The surface this nanobody covers on a bacterial glutaredoxin spans strands, neighbouring helices and loops, and mixes hydrophobic side chains with charged, mostly acidic ones.

Target: MDVNERIKAVLAEHPIVLFMKGTPEFPMCGFSSRAAQALNESHAQFHAVNVLADPEIRAALPHYANWPTFPQLFIQGELIGGCDIVEDLKASGELARMAADVAGASHA

Starting binder: QVQLVETGGGLVQPGGSLRLSCTASGFSRYPLPEHWVRQAPGKGLEWLSGINLVNGRIFYADSVKGRFTISRDNAKNTLYLQMNSLQPDDTAVYFCAKSYGFRRPERFDYWGQGTQVTVSS

Structure prediction before any mutation:
Amino acid sequence: MDVNERIKAVLAEHPIVLFMKGTPEFPMCGFSSRAAQALNESHAQFHAVNVLADPEIRAALPHYANWPTFPQLFIQGELIGGCDIVEDLKASGELARMAADVAGASHA
Amino acid sequence: QVQLVETGGGLVQPGGSLRLSCTASGFSRYPLPEHWVRQAPGKGLEWLSGINLVNGRIFYADSVKGRFTISRDNAKNTLYLQMNSLQPDDTAVYFCAKSYGFRRPERFDYWGQGTQVTVSS
Repeated sequence: MDVNERIKAVLAEHPIVLFMKGTPEFPMCGFSSRAAQALNESHAQFHAVNVLADPEIRAALPHYANWPTFPQLFIQGELIGGCDIVEDLKASGELARMAADVAGASHA
Repeated sequence: QVQLVETGGGLVQPGGSLRLSCTASGFSRYPLPEHWVRQAPGKGLEWLSGINLVNGRIFYADSVKGRFTISRDNAKNTLYLQMNSLQPDDTAVYFCAKSYGFRRPERFDYWGQGTQVTVSS
């Protein structure tokens, strides 16, 4: 399966995906650590992809998403942003709202 | 605090063109995607186009692909919709909106007031 199809498949299977260096339990980069922590503190259920364990995804994702750095947060298959944007959304409460919305907990 | 203001609507003949503008203010902390949506008389909301401000990626509904072009002037914080080859069934109120996600306008968070586009001979 070509790498772009693998990326599309992960994004189709999981409503919230964080592509990061390391795992949420053992992050390998401060930016990845901060993004994962923001998601955890917002009580978001998310799927993490460790790009250090998947060199094809690490190489392809910047072109796939037109975004050059890690981490990269996707919600419903669309790039939300990197660490700075994720932290801003967490601080405003929007990250928690977006996570609840895609989990189907929102009645609106 | 946050505000979206559309301009540029009006009356145009079939085959004509219009450019809509939408100026955003108060959104600097939230780089939410920007969208154009329309509502024809007696119809529901129809998502037309969107731009992801994080990565610059642009999306179009099939119904307008090739005729409409979304663009943005970052210095003026203004979103544009260039509409070409307009037909009577393009008659609608056109809105700009800001929200995460695409193609589900009924769930969009922030809306402008709308601008009327009428295509008639």

Every structure and binding effect described here is computed, not measured. Numbering runs sequentially along each chain, not by an antibody scheme. Changes are always in the binder and are made on the current lead, initially the starting design.

Q: What follows from P to G at position 31 and N to R at position 52? The CDR1 proline rests on target I85, and the CDR2 asparagine hydrogen-bonds to the backbone of target L79.

A: The variant ranks lower and cannot be placed reliably. Arginine may be too long for that backbone bond, and glycine may loosen CDR1.

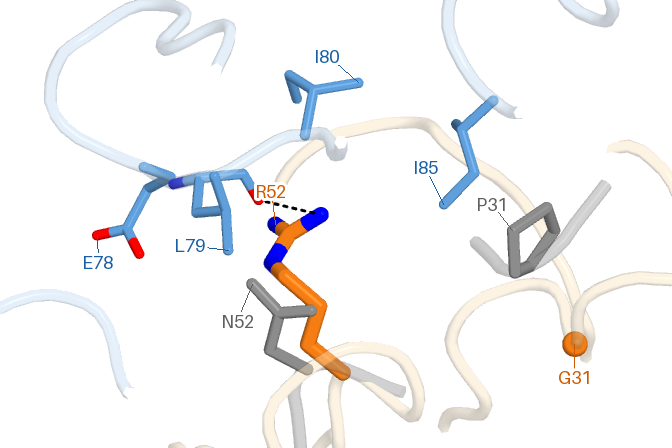
Binder N52 to R and P31 to G near target L79 and I85, with old side chains gray, new ones orange and target residues blue. Here and below, any dashes link polar atoms that lie close in one sampled model; a bond that most other predictions lack is treated as absent in the text.

Q: How about R to K at position 29 with N to H at position 55? The arginine grazes target D88 and A91. The asparagine hydrogen-bonds to target A65 and N66 and lies against L79.

A: This is a poorer predicted binder, with an uncertain pose. A histidine ring may not fit where the small amide reaches the A65 backbone.

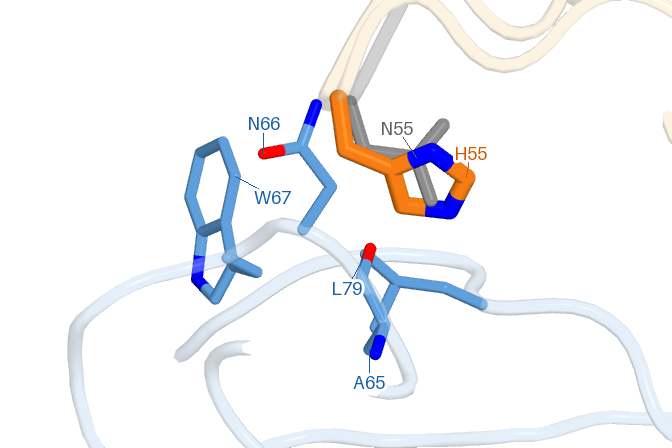
Binder N55 to H, overlaid on the earlier pose, near target A65, N66 and L79.

Q: In CDR3, F102 leans on target E78 and R107 forms a salt bridge with target D101. What do F to T at position 102 and R to A at position 107 do?

A: They are expected to hurt, and no dependable pose emerges. Losing the ring, the charge pair or both could be responsible.

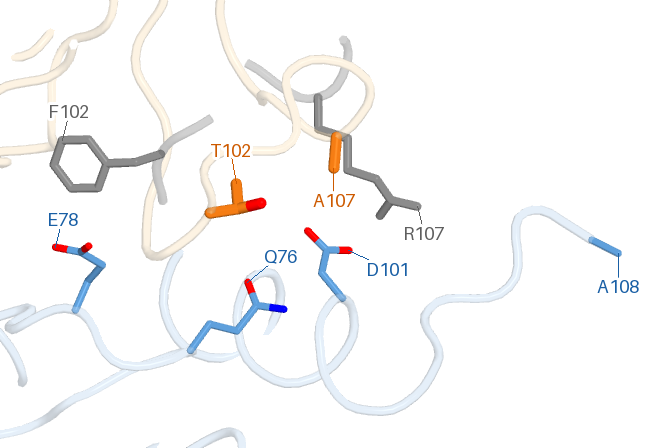
Binder F102 to T and R107 to A near target Q76, E78 and D101.

Q: Suppose R to K at position 29 comes with E to S at position 106. The arginine skims target D88 and A91, while the glutamate has no lasting contact. What happens?

A: The design ranks higher and becomes the current lead. K29 only brushes target D88, but the pose shifts: binder Y30 moves from target S92 to I85, binder V54 reaches target I80, and binder R57 pairs with target E78. Shedding a negative charge may suit this acidic surface, though neither change is tested alone.

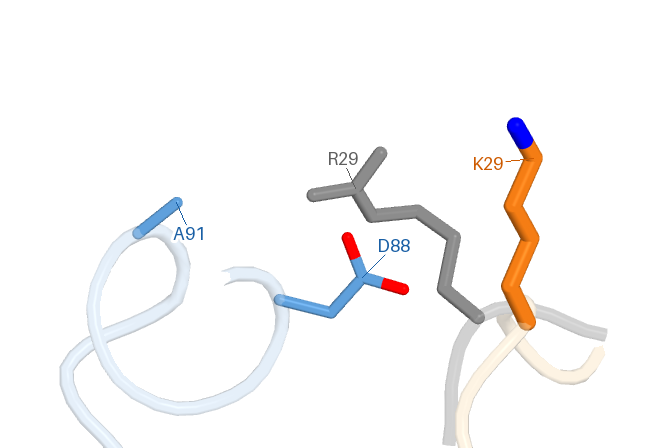
Binder R29 to K near target D88 and A91.

Q: What about S to T at position 28 and S to G at position 99, where neither serine steadily touches the target?

A: The pair is expected to enhance affinity and is carried forward. Neither new residue makes steady contact, so the effect may come through loop shape. Binder Y30 leaves target I85 to lie against D88 and E94 and hydrogen-bond to S92, while binder V54 and R57 lose their newly gained contacts.

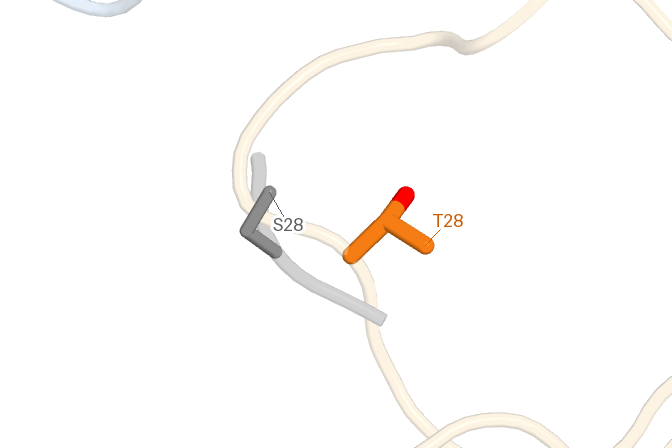
Binder S28 to T, with no target residue close enough to draw.

Q: Binder N55 bonds to target A65 and N66, and binder R107 pairs with target D101 near the like-charged R97. How do N to H at position 55 and R to N at position 107 fare?

A: They rank far lower, leaving the pose unresolved. Polar anchors in both CDR2 and CDR3 are probably disturbed.

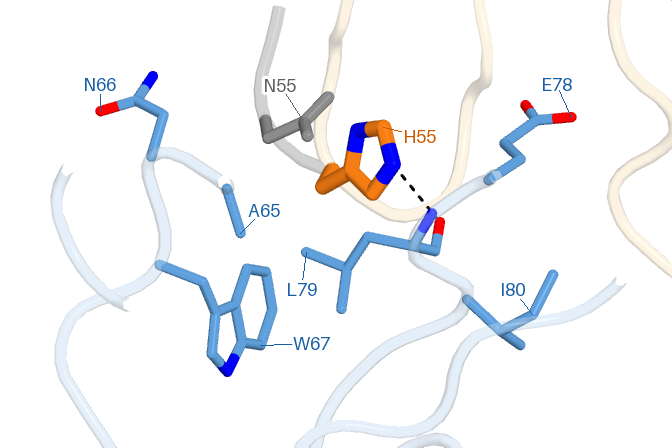
Binder N55 to H near target A65, N66, W67 and L79.

Q: Binder Y30 touches target D88, L89, S92 and E94, and binder F102 now nestles among target I75, Q76, I80, M98 and V102. What comes of Y to M at position 30 and F to T at position 102?

A: Affinity is expected to fall. In a shifted pose, M30 keeps only target E94, T102 hydrogen-bonds to target E78, and binder R107 loses its salt bridge. New polar bonds apparently do not repay the lost aromatic packing.

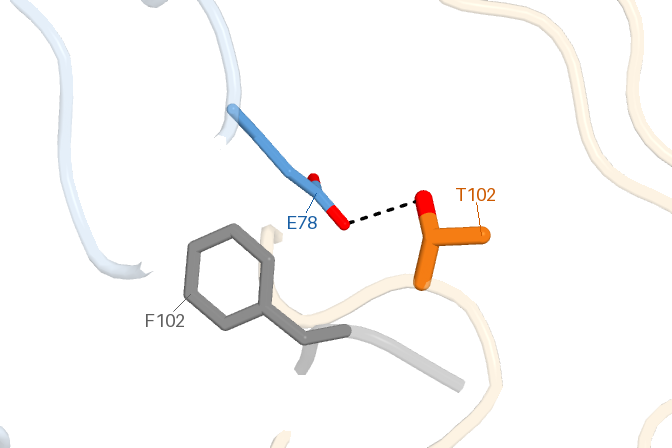
Binder F102 to T beside target E78, with the old binder overlaid on the new pose.

Q: What of R to L at position 104 and R to K at position 107? The former arginine brushes target D101, V102 and A105, and the latter pairs with D101.

A: The ranking is about the same, and the current lead stays. L104 has no steady partner, while K107 preserves the salt bridge, suggesting that either positive side chain can serve there.

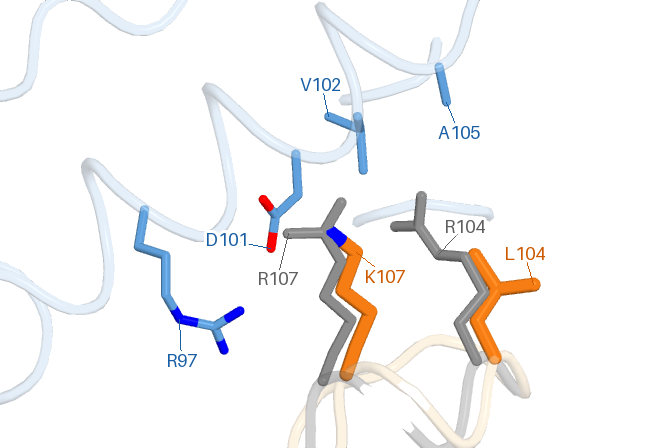
Binder R107 to K and R104 to L near target R97, D101, V102 and A105.

Q: This step makes Y to W at position 30, which lies against target D88 and L89, and F to H at position 102, in the patch around target I80 and M98. How do different rings do?

A: They give a much poorer predicted binder with no trustworthy placement. Tryptophan may be too bulky, or histidine too polar for its hydrophobic surroundings.

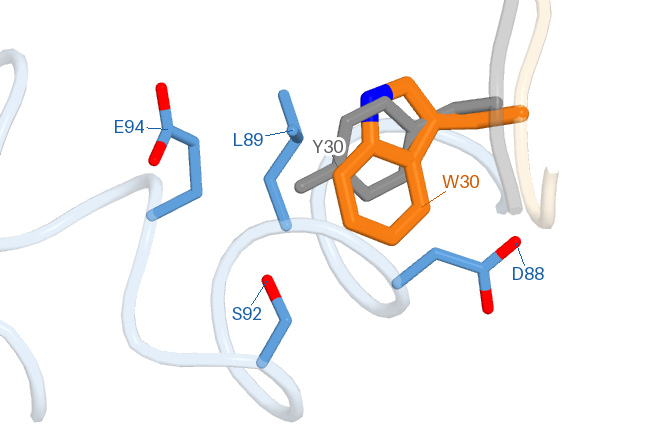
Binder Y30 to W near target D88, L89, S92 and E94.

Q: And Y to S at position 30 with Y to T at position 100? The first tyrosine covers target D88, L89 and E94, the second target I80, L89 and M98.

A: A large loss of affinity is predicted, and the pose is uncertain. Both replacements keep a hydroxyl but presumably cannot fill the space of a ring.

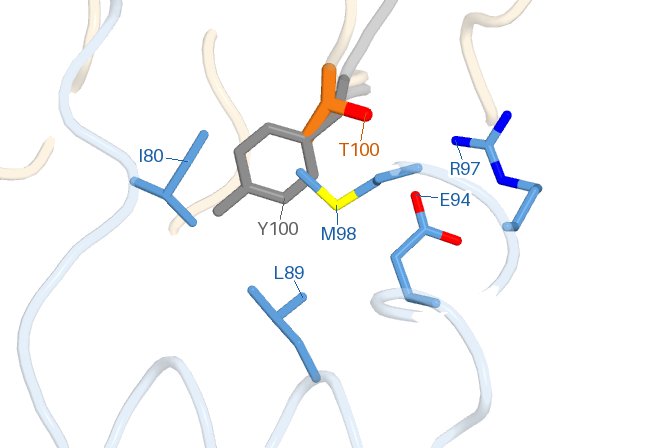
Binder Y100 to T, overlaid on the earlier pose, near target I80, L89 and M98.

Q: Binder N55 and R57 hydrogen-bond to the target backbone at A65 and Y64, respectively. What is the effect of N to K at position 55 and R to G at position 57?

A: The variant ranks far lower and finds no reliable pose. Glycine has no side chain to offer, and lysine probably cannot mimic the short amide.

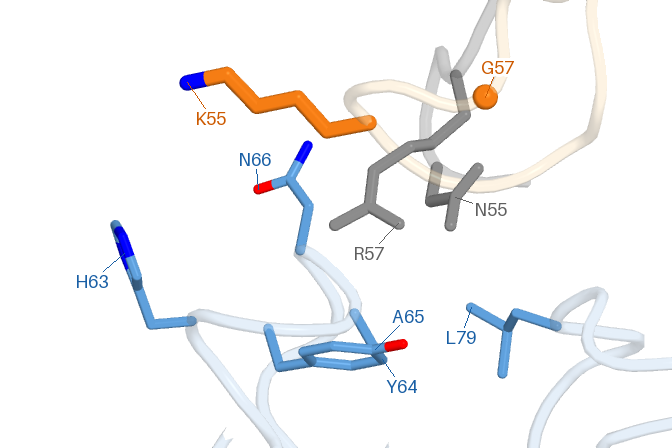
Binder N55 to K and R57 to G, overlaid on the earlier pose, near target Y64, A65 and N66.

Q: What if those same backbone-binding residues change by N to L at position 55 and R to F at position 57?

A: This is expected to hurt badly, again without a clear pose. Neither side chain can hydrogen-bond, which likely leaves the target backbone without partners.

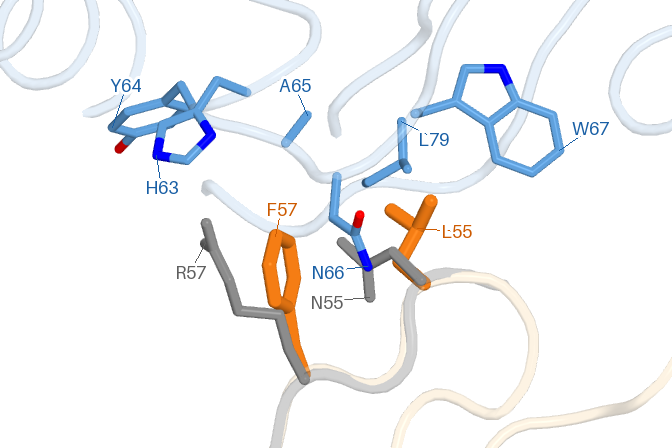
Binder N55 to L and R57 to F, overlaid on the earlier pose, near target Y64, A65 and N66.

Q: Take R to S at position 104, lightly touching target D101, V102 and A105, and R to Y at position 107, paired with D101. Where does that rank?

A: Far lower, with no dependable placement. Since position 104 accepts leucine in an earlier step, the lost charge at 107 is the likelier cause.

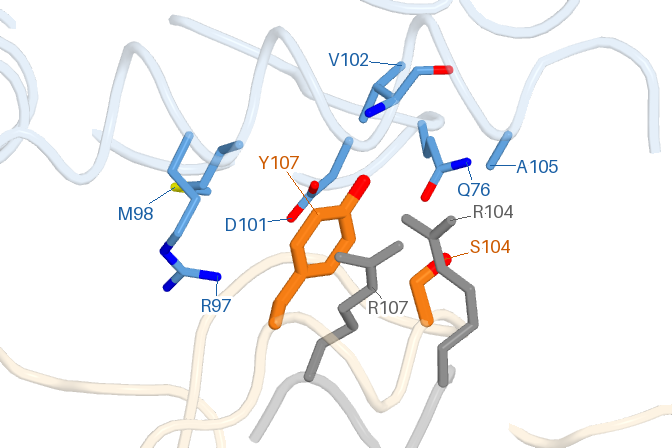
Binder R107 to Y and R104 to S near target R97, D101 and V102.

Q: Binder Y100 and F102 both press on target I80 and M98. What follows Y to K at position 100 and F to Y at position 102?

A: Predicted binding is much poorer, and the pose is unresolved. A charge or an added hydroxyl may be costly to bury in this hydrophobic patch.

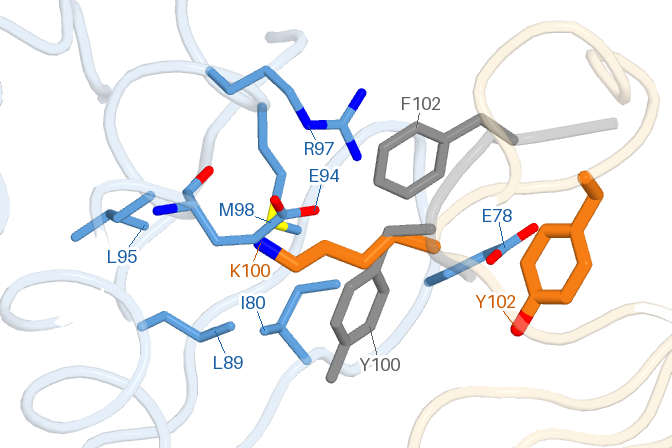
Binder Y100 to K and F102 to Y, overlaid on the earlier pose, near target I80, L89 and M98.

Q: How does N to L at position 55, bonded to target A65 and N66, combine with R to K at position 104, which skims target D101?

A: The pair is expected to reduce affinity sharply and yields no firm pose. The lysine is a mild change at the rim, so suspicion falls on leucine, similar to asparagine in size but lacking its amide.

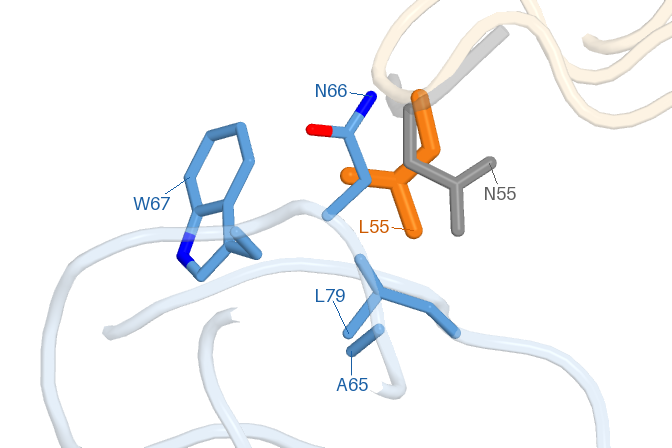
Binder N55 to L, overlaid on the earlier pose, near target A65, N66 and L79.

Q: What about P to S at position 33 and D to G at position 109? The proline has no steady contact, and the aspartate sits near target E94.

A: The design ranks far higher and becomes the current lead. Neither new residue steadily touches the target, but binder Y100 now rests on target E94. Binder Y30 leaves E94 and moves its hydrogen bond from target S92 to D88, and binder P31 leaves target I85. Relief of repulsion between acids is plausible, though altered loop flexibility from either change may contribute.

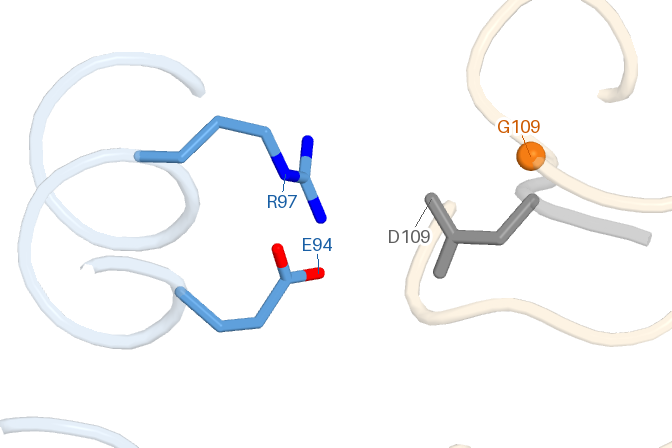
Binder D109 to G near target E94 and R97.

Q: Binder Y30 now engages target D88 and L89, and binder Y100 meets target E94, R97 and M98. What do Y to P at position 30 and Y to V at position 100 bring?

A: A much poorer predicted binder. P30 retains only target L89, V100 only target M98, and binder F102 loses target I80 and V102. Small hydrophobic residues seem unable to replace the tyrosines' reach.

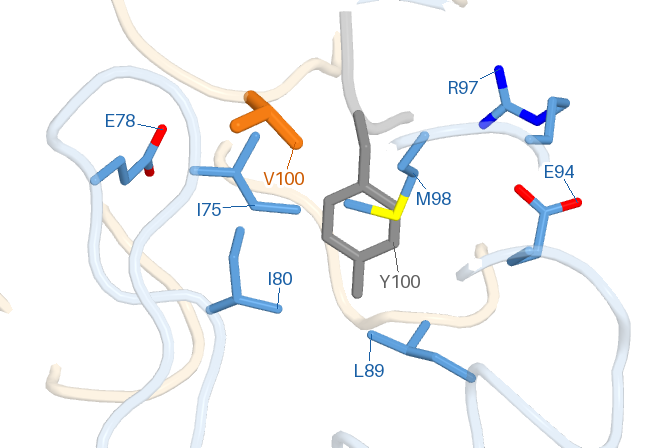
Binder Y100 to V near target E94, R97 and M98.

Q: Consider V to I at position 54 and R to K at position 103. The valine fits against target W67, L79 and I85, while the arginine grazes target E78. What results?

A: The variant ranks far lower. I54 trades target L79 for I80, and K103 has no steady contact. Binder R57 loses its bond to target H63 and binder F102 loses target Q76, although binder K29 gains a salt bridge with target D88. Isoleucine may crowd a snug site, but these modest shifts do not fully explain so large a drop.

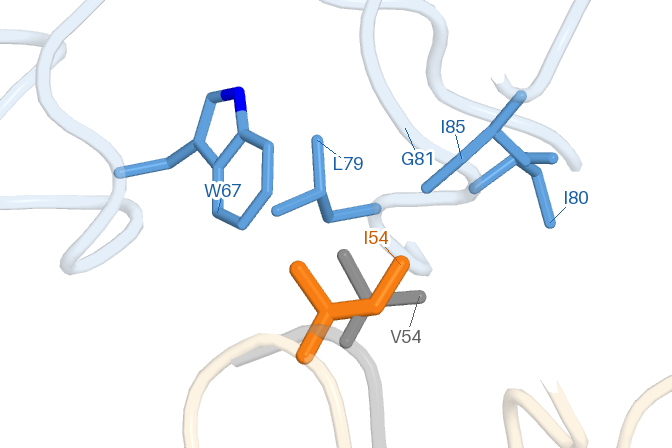
Binder V54 to I near target W67, L79, I80 and I85.

The best design is the lead formed by P to S at position 33 and D to G at position 109, which also carries T28, K29, G99 and S106. It ranks far higher than the start, and its interface is predicted with confidence.

Final binder: QVQLVETGGGLVQPGGSLRLSCTASGFTKYPLSEHWVRQAPGKGLEWLSGINLVNGRIFYADSVKGRFTISRDNAKNTLYLQMNSLQPDDTAVYFCAKGYGFRRPSRFGYWGQGTQVTVSS

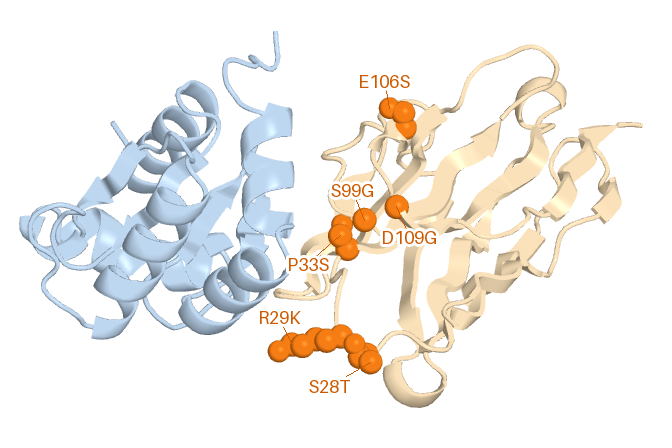
The final complex, with the target pale blue, the binder pale orange and side chains that differ from the start as orange spheres.

Against this target, the predictions favor aromatic packing flanked by polar anchors. Binder Y30 lies on target D88 and L89, binder Y100 on target E94 and M98, and binder F102 in the hydrophobic patch of target I75, I80, M98 and V102. In CDR2, they favor asparagines at 52 and 55 and arginine at 57 for bonding to the target backbone, with a compact valine at 54. Position 107 appears to need arginine or lysine opposite target D101.

Because changes come in pairs, these individual roles remain inferences. The predictions argue against shrinking the rings or making them more polar, replacing the CDR2 amides, or removing the charge at 107. They favor keeping those contacts and adjusting the residues around them, including small, neutral replacements for the binder's acids at 106 and 109.